The starting design is a 65-residue minibinder whose three helices and acidic tail lie against a LytTR family transcriptional regulator from Capnocytophaga. All structures and binding effects here are computational predictions, with no experimental measurements behind them.

Target: MGACKEQWAAFVWAYAQNYHAQQQGFERLSIRTAEGIELIPLASILYLQSDKGYTTFCLESRETILISKVLKVYEALLPASQFIRCHQSYLVNARYVRKYYKEGILELTTGEHIPVAERRRELVQQWLMKSE

Starting binder: SPPPFKSAEEALAAAMEFIDPLLAANPGISVEELERLVEEEYPEAKEYFLRDVANDGDWEDEDDD

Computed backbone of the complex, before any changes:
């Protein structure tokens, strides 16, 4: 856990940036990267995928952004009304969900199939009905 | 006595409710000052957050620890 304090600092920093962006009418996530600051509109995010100690942002454009923070950081930062942690490895934007198969699969408008953990199936179904 | 939170999610929600008025009243507050204030008022939020981050790959829900 060599980067644990960095995860907390990243969370606090991003939360403050997102709060200010929201007050200005922007719906976007601010992320520090090695090259600077990435400003990611929430509407551009298709889903996030966890990979060990990294999170991949998969955008609707098919572009990906790899960040060295765990998925929990972004789950806590992104609005729960729009994003759901349907699986230990996936945080999905409701905007892009096309269909929910009762055997635990979310089909996205772009064709991806995202698994839903068994313990989350009822929660995800209820969440999708509320988010319309 | 035991801490008031059972999960990082609960602790983070409390910290965010604490942070919002600080940001509203102090738009120029530095991240370092914000961290210090949160750690003074909700020291368990950072502790539970870091524990939850450490276990995120195992899907540690709020009731696993």
């Amino acid at each position: 856990m060599g980067a644990c304090k960095e995860q907390w600092a990243a969370f606090v920093w991003a939360y403050a940036q997102n709060y200010h962006a929201q007050q200005q009418g922007f719906e976007r996530l601010s992320i520090r990267t090695a090259e600077g600051i990435e400003l990611i509109p929430l509407a551009s995010i298709l889903y996030l995928q966890s990979d060990k100690g990294y999170t991949t942002f998969c955008l609707e454009s098919r572009e990906t952004i790899l960040i060295s923070k765990v998925l929990k950081v972004y789950e806590a930062l992104l609005p729960a009304s729009q994003f759901i942690r349907c699986h230990q490895s996936y945080l999905v934007n409701a905007r892009y969900v096309r269909k929910y198969y009762k055997e635990g699969i979310l089909e996205l408008t772009t064709g991806e199939h995202i698994p839903v953990a068994e313990r989350r199936r009822e929660l995800v179904q209820q969440w999708l009905m509320k988010s319309e | 006595s035991p801490p008031p939170f059972k999960s990082a999610e609960e602790a983070l929600a409390a910290a965010m409710e604490f942070i919002d008025p600080l940001l509203a009243a102090n738009p120029g507050i530095s991240v370092e000052e914000l961290e210090r204030l949160v750690e003074e008022e909700y020291p368990e939020a950072k502790e539970y957050f870091l524990r939850d981050v450490a276990n995120d790959g195992d899907w540690e829900d709020e009731d696993d620890d």

The binder's helices gather around the target helix carrying W8, F11, V12 and Y15, while its tail reaches target R85 and Q88. Each round alters the template, the best design so far. Substituted residues are the binder's, and their contact partners are the target's.

Round 1 substitutes L to M at position 23, E to S at 35 and D to L at 52. L23 rests on Y15, A16 and Y19, E35 on A9 and V12, and D52 pairs with K72. What is the expected outcome? Binding is predicted to diminish. M23 trades Y15 for H20, S35 only grazes the target, and L52 cannot form the salt bridge. Any of these could contribute.

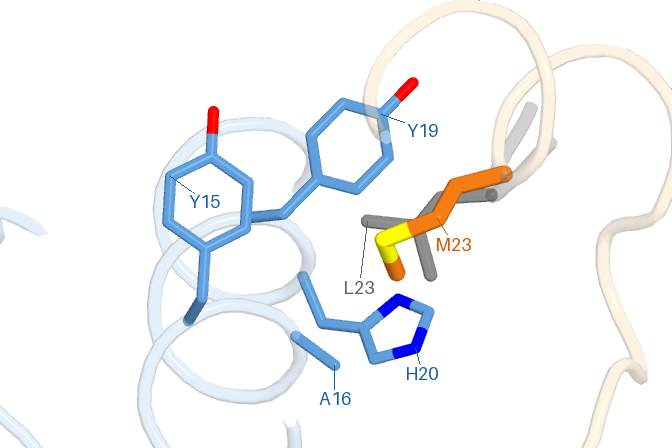
L to M at 23 beside target Y15, A16, Y19 and H20, with the old side chain gray, the new orange and the target blue. The close-ups each come from a single predicted structure, whose polar contacts are dashed; the description keeps to bonds found in a majority of the models.

Round 2 substitutes V to A at position 31, which contacts V12 and W13, and E to S at 39, which grazes W8. Is affinity gained or lost? It is predicted to rise. A31 keeps W13, and S39 hydrogen-bonds to W8, plausibly anchoring helix 2. Both substitutions enter the template.

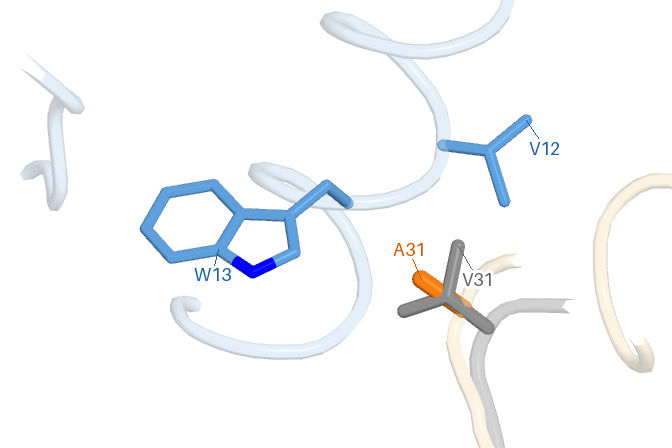
V to A at 31 beside target V12 and W13.

Round 3 substitutes A to G at position 54, G to E at 57 and D to N at 58. A54 has no steady partner, G57 brushes R85 and Q88, and D58 brushes Q88. What effect is expected? Much weaker predicted binding. The binder shifts, and its D56 loses V70 and a hydrogen bond to L71's backbone. The turn after helix 3 may need glycine's flexibility at 57.

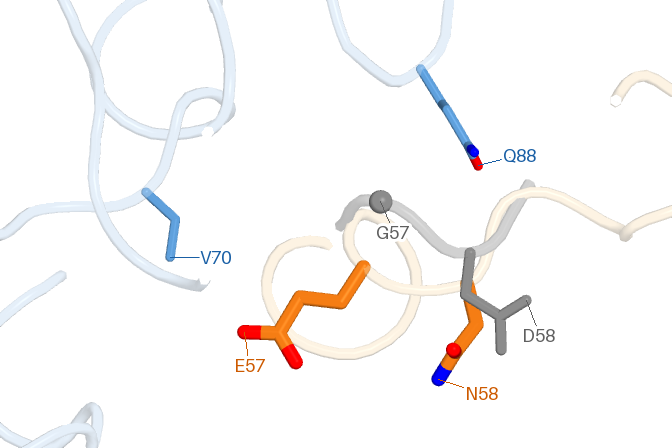
G to E at 57 and D to N at 58 near target V70 and Q88.

Round 4 substitutes M to K at position 16, which lies against F11 and Y15, and G to D at 57, near R85 and Q88. What is the likely outcome? Modelled binding is greatly diminished. No reliable placement emerges, so contacts cannot explain it, though again an acid replaces G57.

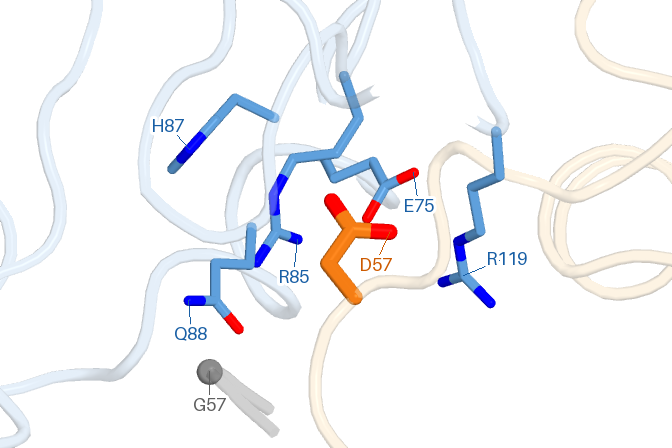
G to D at 57, overlaid on the earlier pose, near target R85, H87, Q88 and R119.

Round 5 substitutes M to K at position 16, I to M at 19 and P to E at 21. M16 touches F11 and Y15, I19 touches Y15, and P21 has no steady partner. Does affinity rise or fall? The prediction is a gain. K16 keeps both aromatic contacts and adds hydrogen bonds to Y15 and the A76 backbone, while M19 spreads across F11, V12 and Y15. Both plausibly help, and all three substitutions are carried forward. Lysine's acceptability here points suspicion at D57 in round 4.

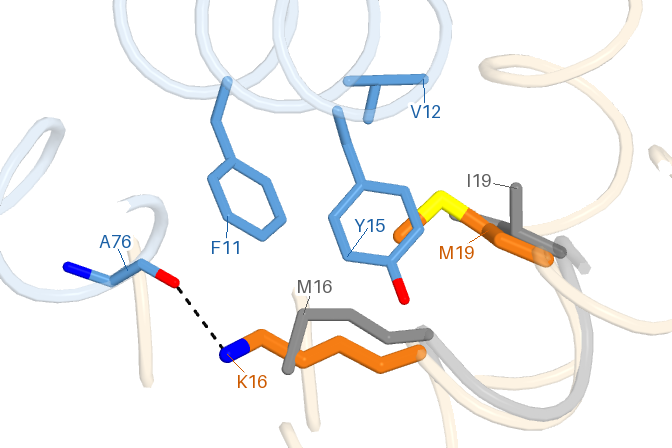
M to K at 16 and I to M at 19 beside target F11, V12, Y15 and A76.

Round 6 substitutes E to H at position 32, A to S at 45 and D to T at 64. E32 has no steady partner, while A45 skims W8 and D64 skims E118. How should binding respond? It is expected to weaken sharply. The model finds no convincing arrangement, which such faint contacts do not explain.

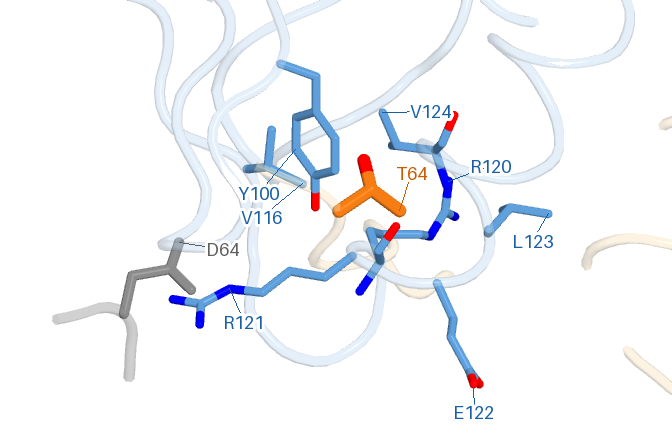
D to T at 64, overlaid on the earlier pose, near target R120, R121 and E122.

Round 7 substitutes F to W at position 49, nestled among Q7, W8, F11 and V73, and D to E at 61, paired with R119. What outcome is likely? Much poorer computed binding. The binder docks differently, with W49 reaching A10, W13, K69 and L77, and the R119 salt bridge disappears. Tryptophan may be too bulky for the original site.

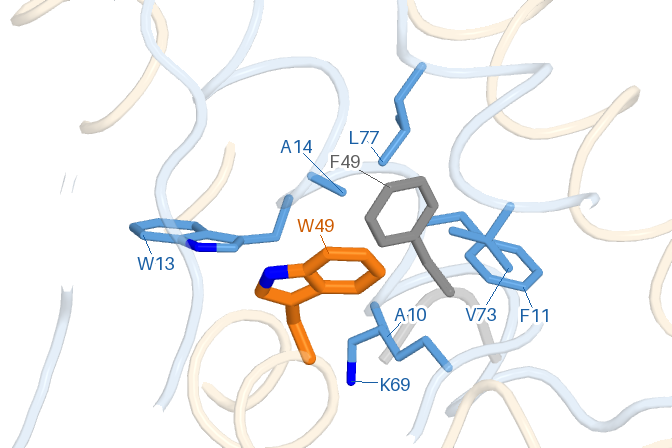
F to W at 49 among target F11, W13, K69 and V73, with the old binder overlaid on the new pose.

Round 8 substitutes K to R at position 16, A to S at 24 and D to N at 52. K16 engages F11, Y15 and A76, A24 grazes Y19, and D52 pairs with K72. Is this a gain or a loss? A large predicted loss. R16 gives up F11 and the hydrogen bond to Y15, and neutral N52 touches K72 without a salt bridge. Either could be costly.

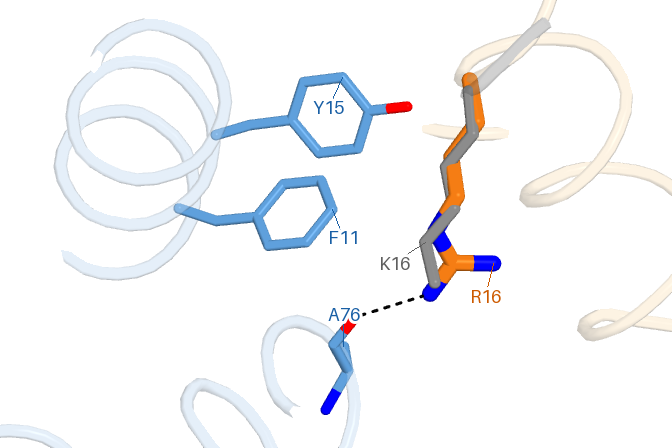
K to R at 16 beside target F11, Y15 and A76.

Round 9 substitutes D to R at position 63 and D to E at 65, neither in steady contact. What effect should we expect? Essentially none on predicted binding. The new residues also stay unengaged, suggesting that charge matters little at the tail's tip. The template stands.

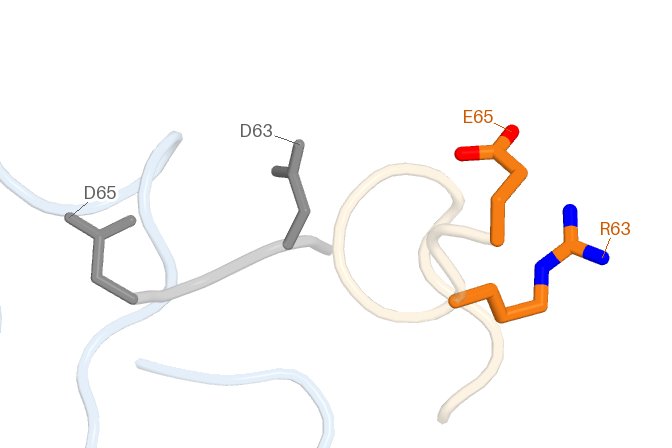
D to R at 63 and D to E at 65, with the old binder overlaid on the new pose and no target residue nearby.

Round 10 substitutes L to A at position 23, which covers Y15, A16 and Y19, and S to G at 39, which hydrogen-bonds to W8. What is the expected result? Binding is predicted to weaken. A23 reaches only Y19, and G39 has no hydroxyl to offer W8, so lost packing and lost bonding may both count.

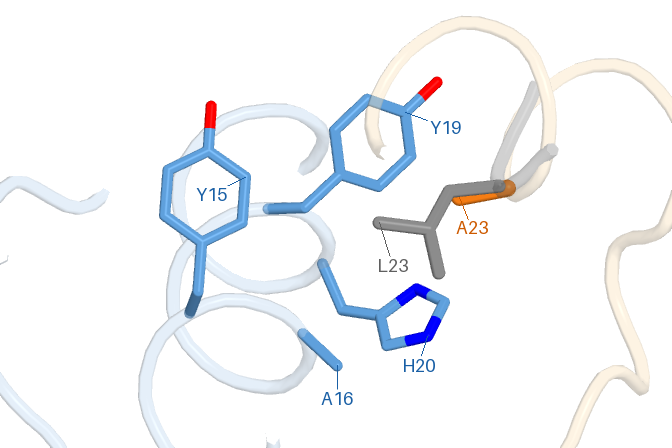
L to A at 23 beside target Y15, A16, Y19 and H20.

Round 11 substitutes L to A at position 34, against V12, and K to H at 46, against W8. Which way does affinity move? Down, by prediction. H46 still meets W8, but A34 hardly reaches V12, making thinner hydrophobic packing the likelier cause.

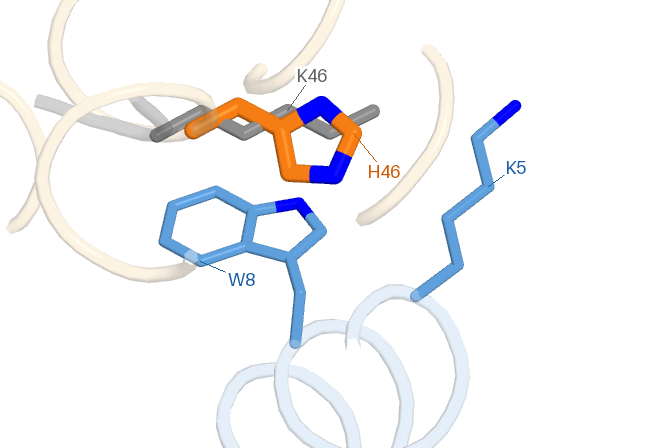
K to H at 46 beside target K5 and W8.

Round 12 substitutes L to W at position 34, against V12, and W to D at 59, which spans R85, H87, Q88, A117, R119 and R120. What should happen to binding? It is expected to fall steeply. The binder reorients, W34 moves to A16, Y19 and H20, and D59 merely brushes K72. Aspartate probably cannot replace the broad ring, despite the nearby arginines, and W34 may also crowd its site.

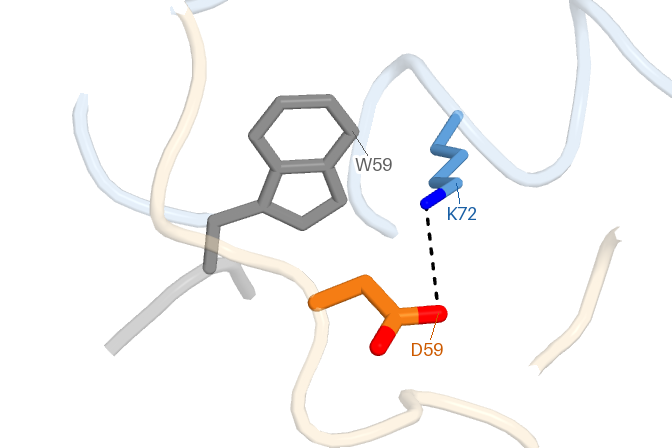
W to D at 59 near target K72, with the old binder overlaid on the new pose.

Round 13 substitutes L to P at position 12, M to F at 19 and V to E at 38. L12 touches F11, M19 covers F11, V12 and Y15, and V38 skims W8 and V12. What is the likely result? Predicted binding is far weaker. No dependable pose remains to inspect, but proline could break helix 1, and glutamate puts charge beside a hydrophobic patch.

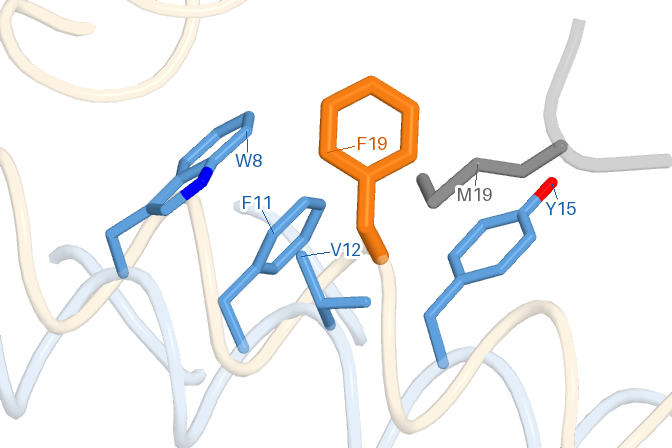
M to F at 19, overlaid on the earlier pose, beside target W8, F11, V12 and Y15.

Round 14 substitutes K to R at position 16, E to N at 35 and F to L at 49. K16 engages F11, Y15 and A76, E35 lies along W8, A9 and V12, and F49 contacts Q7, W8, F11 and V73. Does affinity grow or shrink? It is predicted to shrink greatly. N35 hydrogen-bonds to W8, but R16 loses F11 and A76, and L49 loses Q7 and V73. Leucine may underfill the site, though arginine is again suspect.

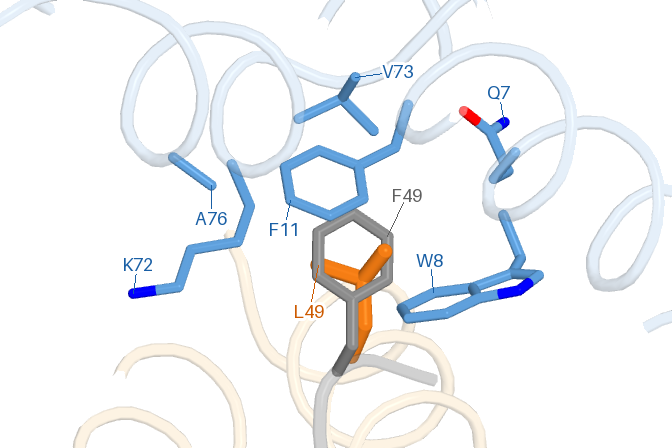
F to L at 49 among target Q7, W8, F11, K72 and V73.

Round 15 substitutes A to R at position 24, which grazes Y19, and A to F at 45, which grazes W8. What is the expected effect? Weaker predicted binding. Neither larger side chain gains a firm contact, and binder K16 slips off F11, perhaps because the added bulk disturbs the helices.

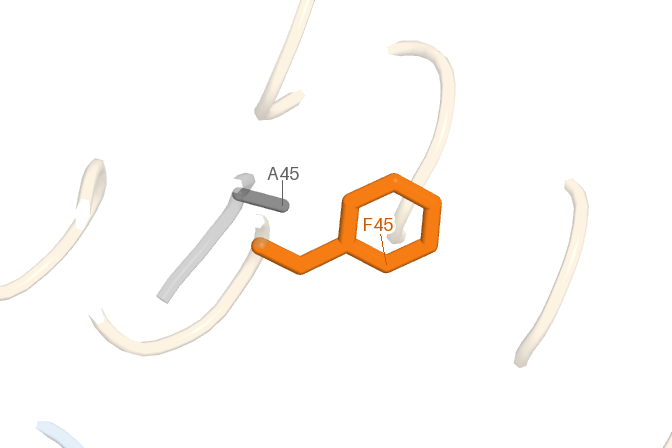
A to F at 45, with no target residue nearby.

Round 16 substitutes D to P at position 20, A to V at 31 and E to D at 62. D20 hydrogen-bonds to Y15 and touches Y19, A31 meets W13, and E62 meets Q88 and A117. What outcome is expected? Modelled binding is greatly reduced. The pose shifts, P20 disengages, V31 moves to A16 and Y19, and D62 to R119. Helix 1 loses packing on F11 and Y15, consistent with proline distorting it.

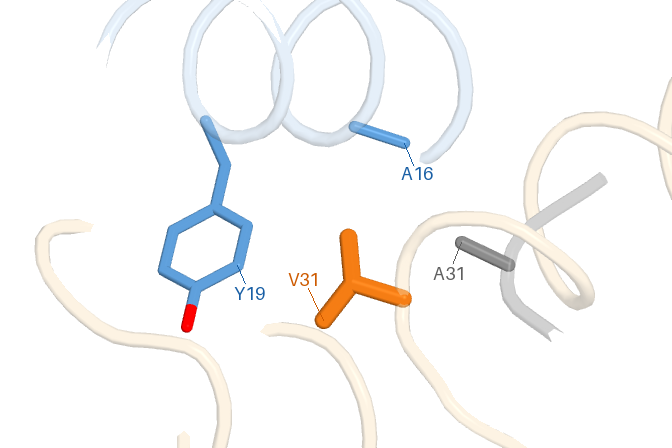
A to V at 31 near target A16 and Y19, with the old binder overlaid on the new pose.

Round 17 substitutes K to M at position 46, against W8, and D to E at 61, paired with R119. Is affinity gained or lost? Neither, by prediction, and the template stands. M46 keeps W8, suggesting that a long nonpolar chain suffices. E61 loses the salt bridge at little apparent cost, implicating W49 in round 7.

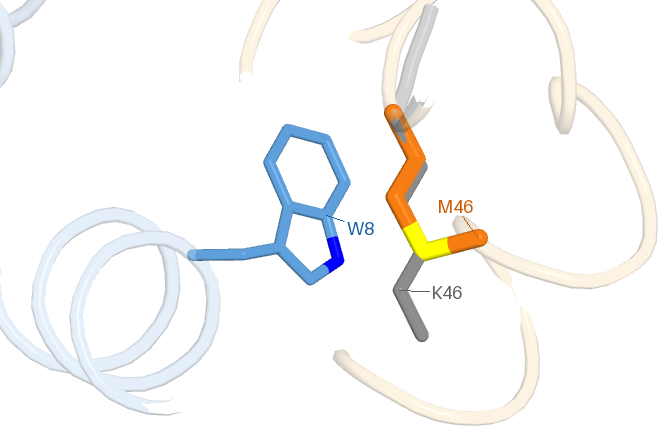
K to M at 46 beside target W8.

The best design overall combines the substitutions of rounds 2 and 5. It is predicted to bind far better than the start, with a confidently modelled interface.

Final binder: SPPPFKSAEEALAAAKEFMDELLAANPGISAEELERLVSEEYPEAKEYFLRDVANDGDWEDEDDD

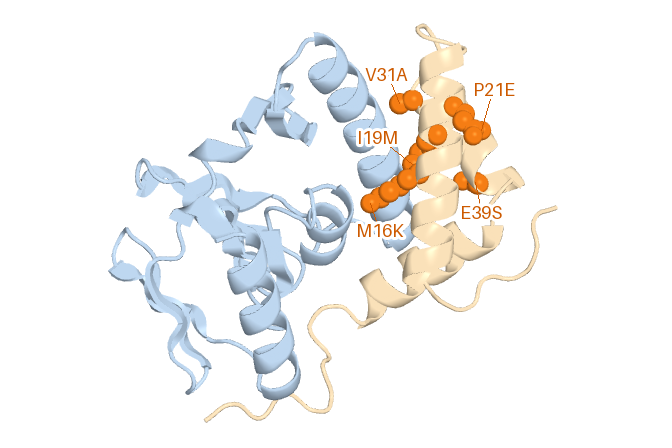
The final complex, with the target pale blue, the binder pale orange and the changed side chains as orange spheres.

The predictions favor close packing along target W8, F11, V12 and Y15, using binder L12, M19, L23 and L34, with phenylalanine at 49 rather than tryptophan or leucine. They favor a small residue at 31 and hydrogen-bonding groups at the edges: K16 toward target A76, D20 toward Y15 and S39 toward W8. Beyond that helix, they favor binder acids at 52 and 56 facing target K72 and R85, and tryptophan at 59 across the patch around Q88. Binder positions 46, 61, 63 and 65 tolerate some change.

Most evidence comes from combined substitutions, but it argues against prolines within helix 1, arginine at 16, acids at 57, alanine at 23 or 34, and added bulk at 24 or 45.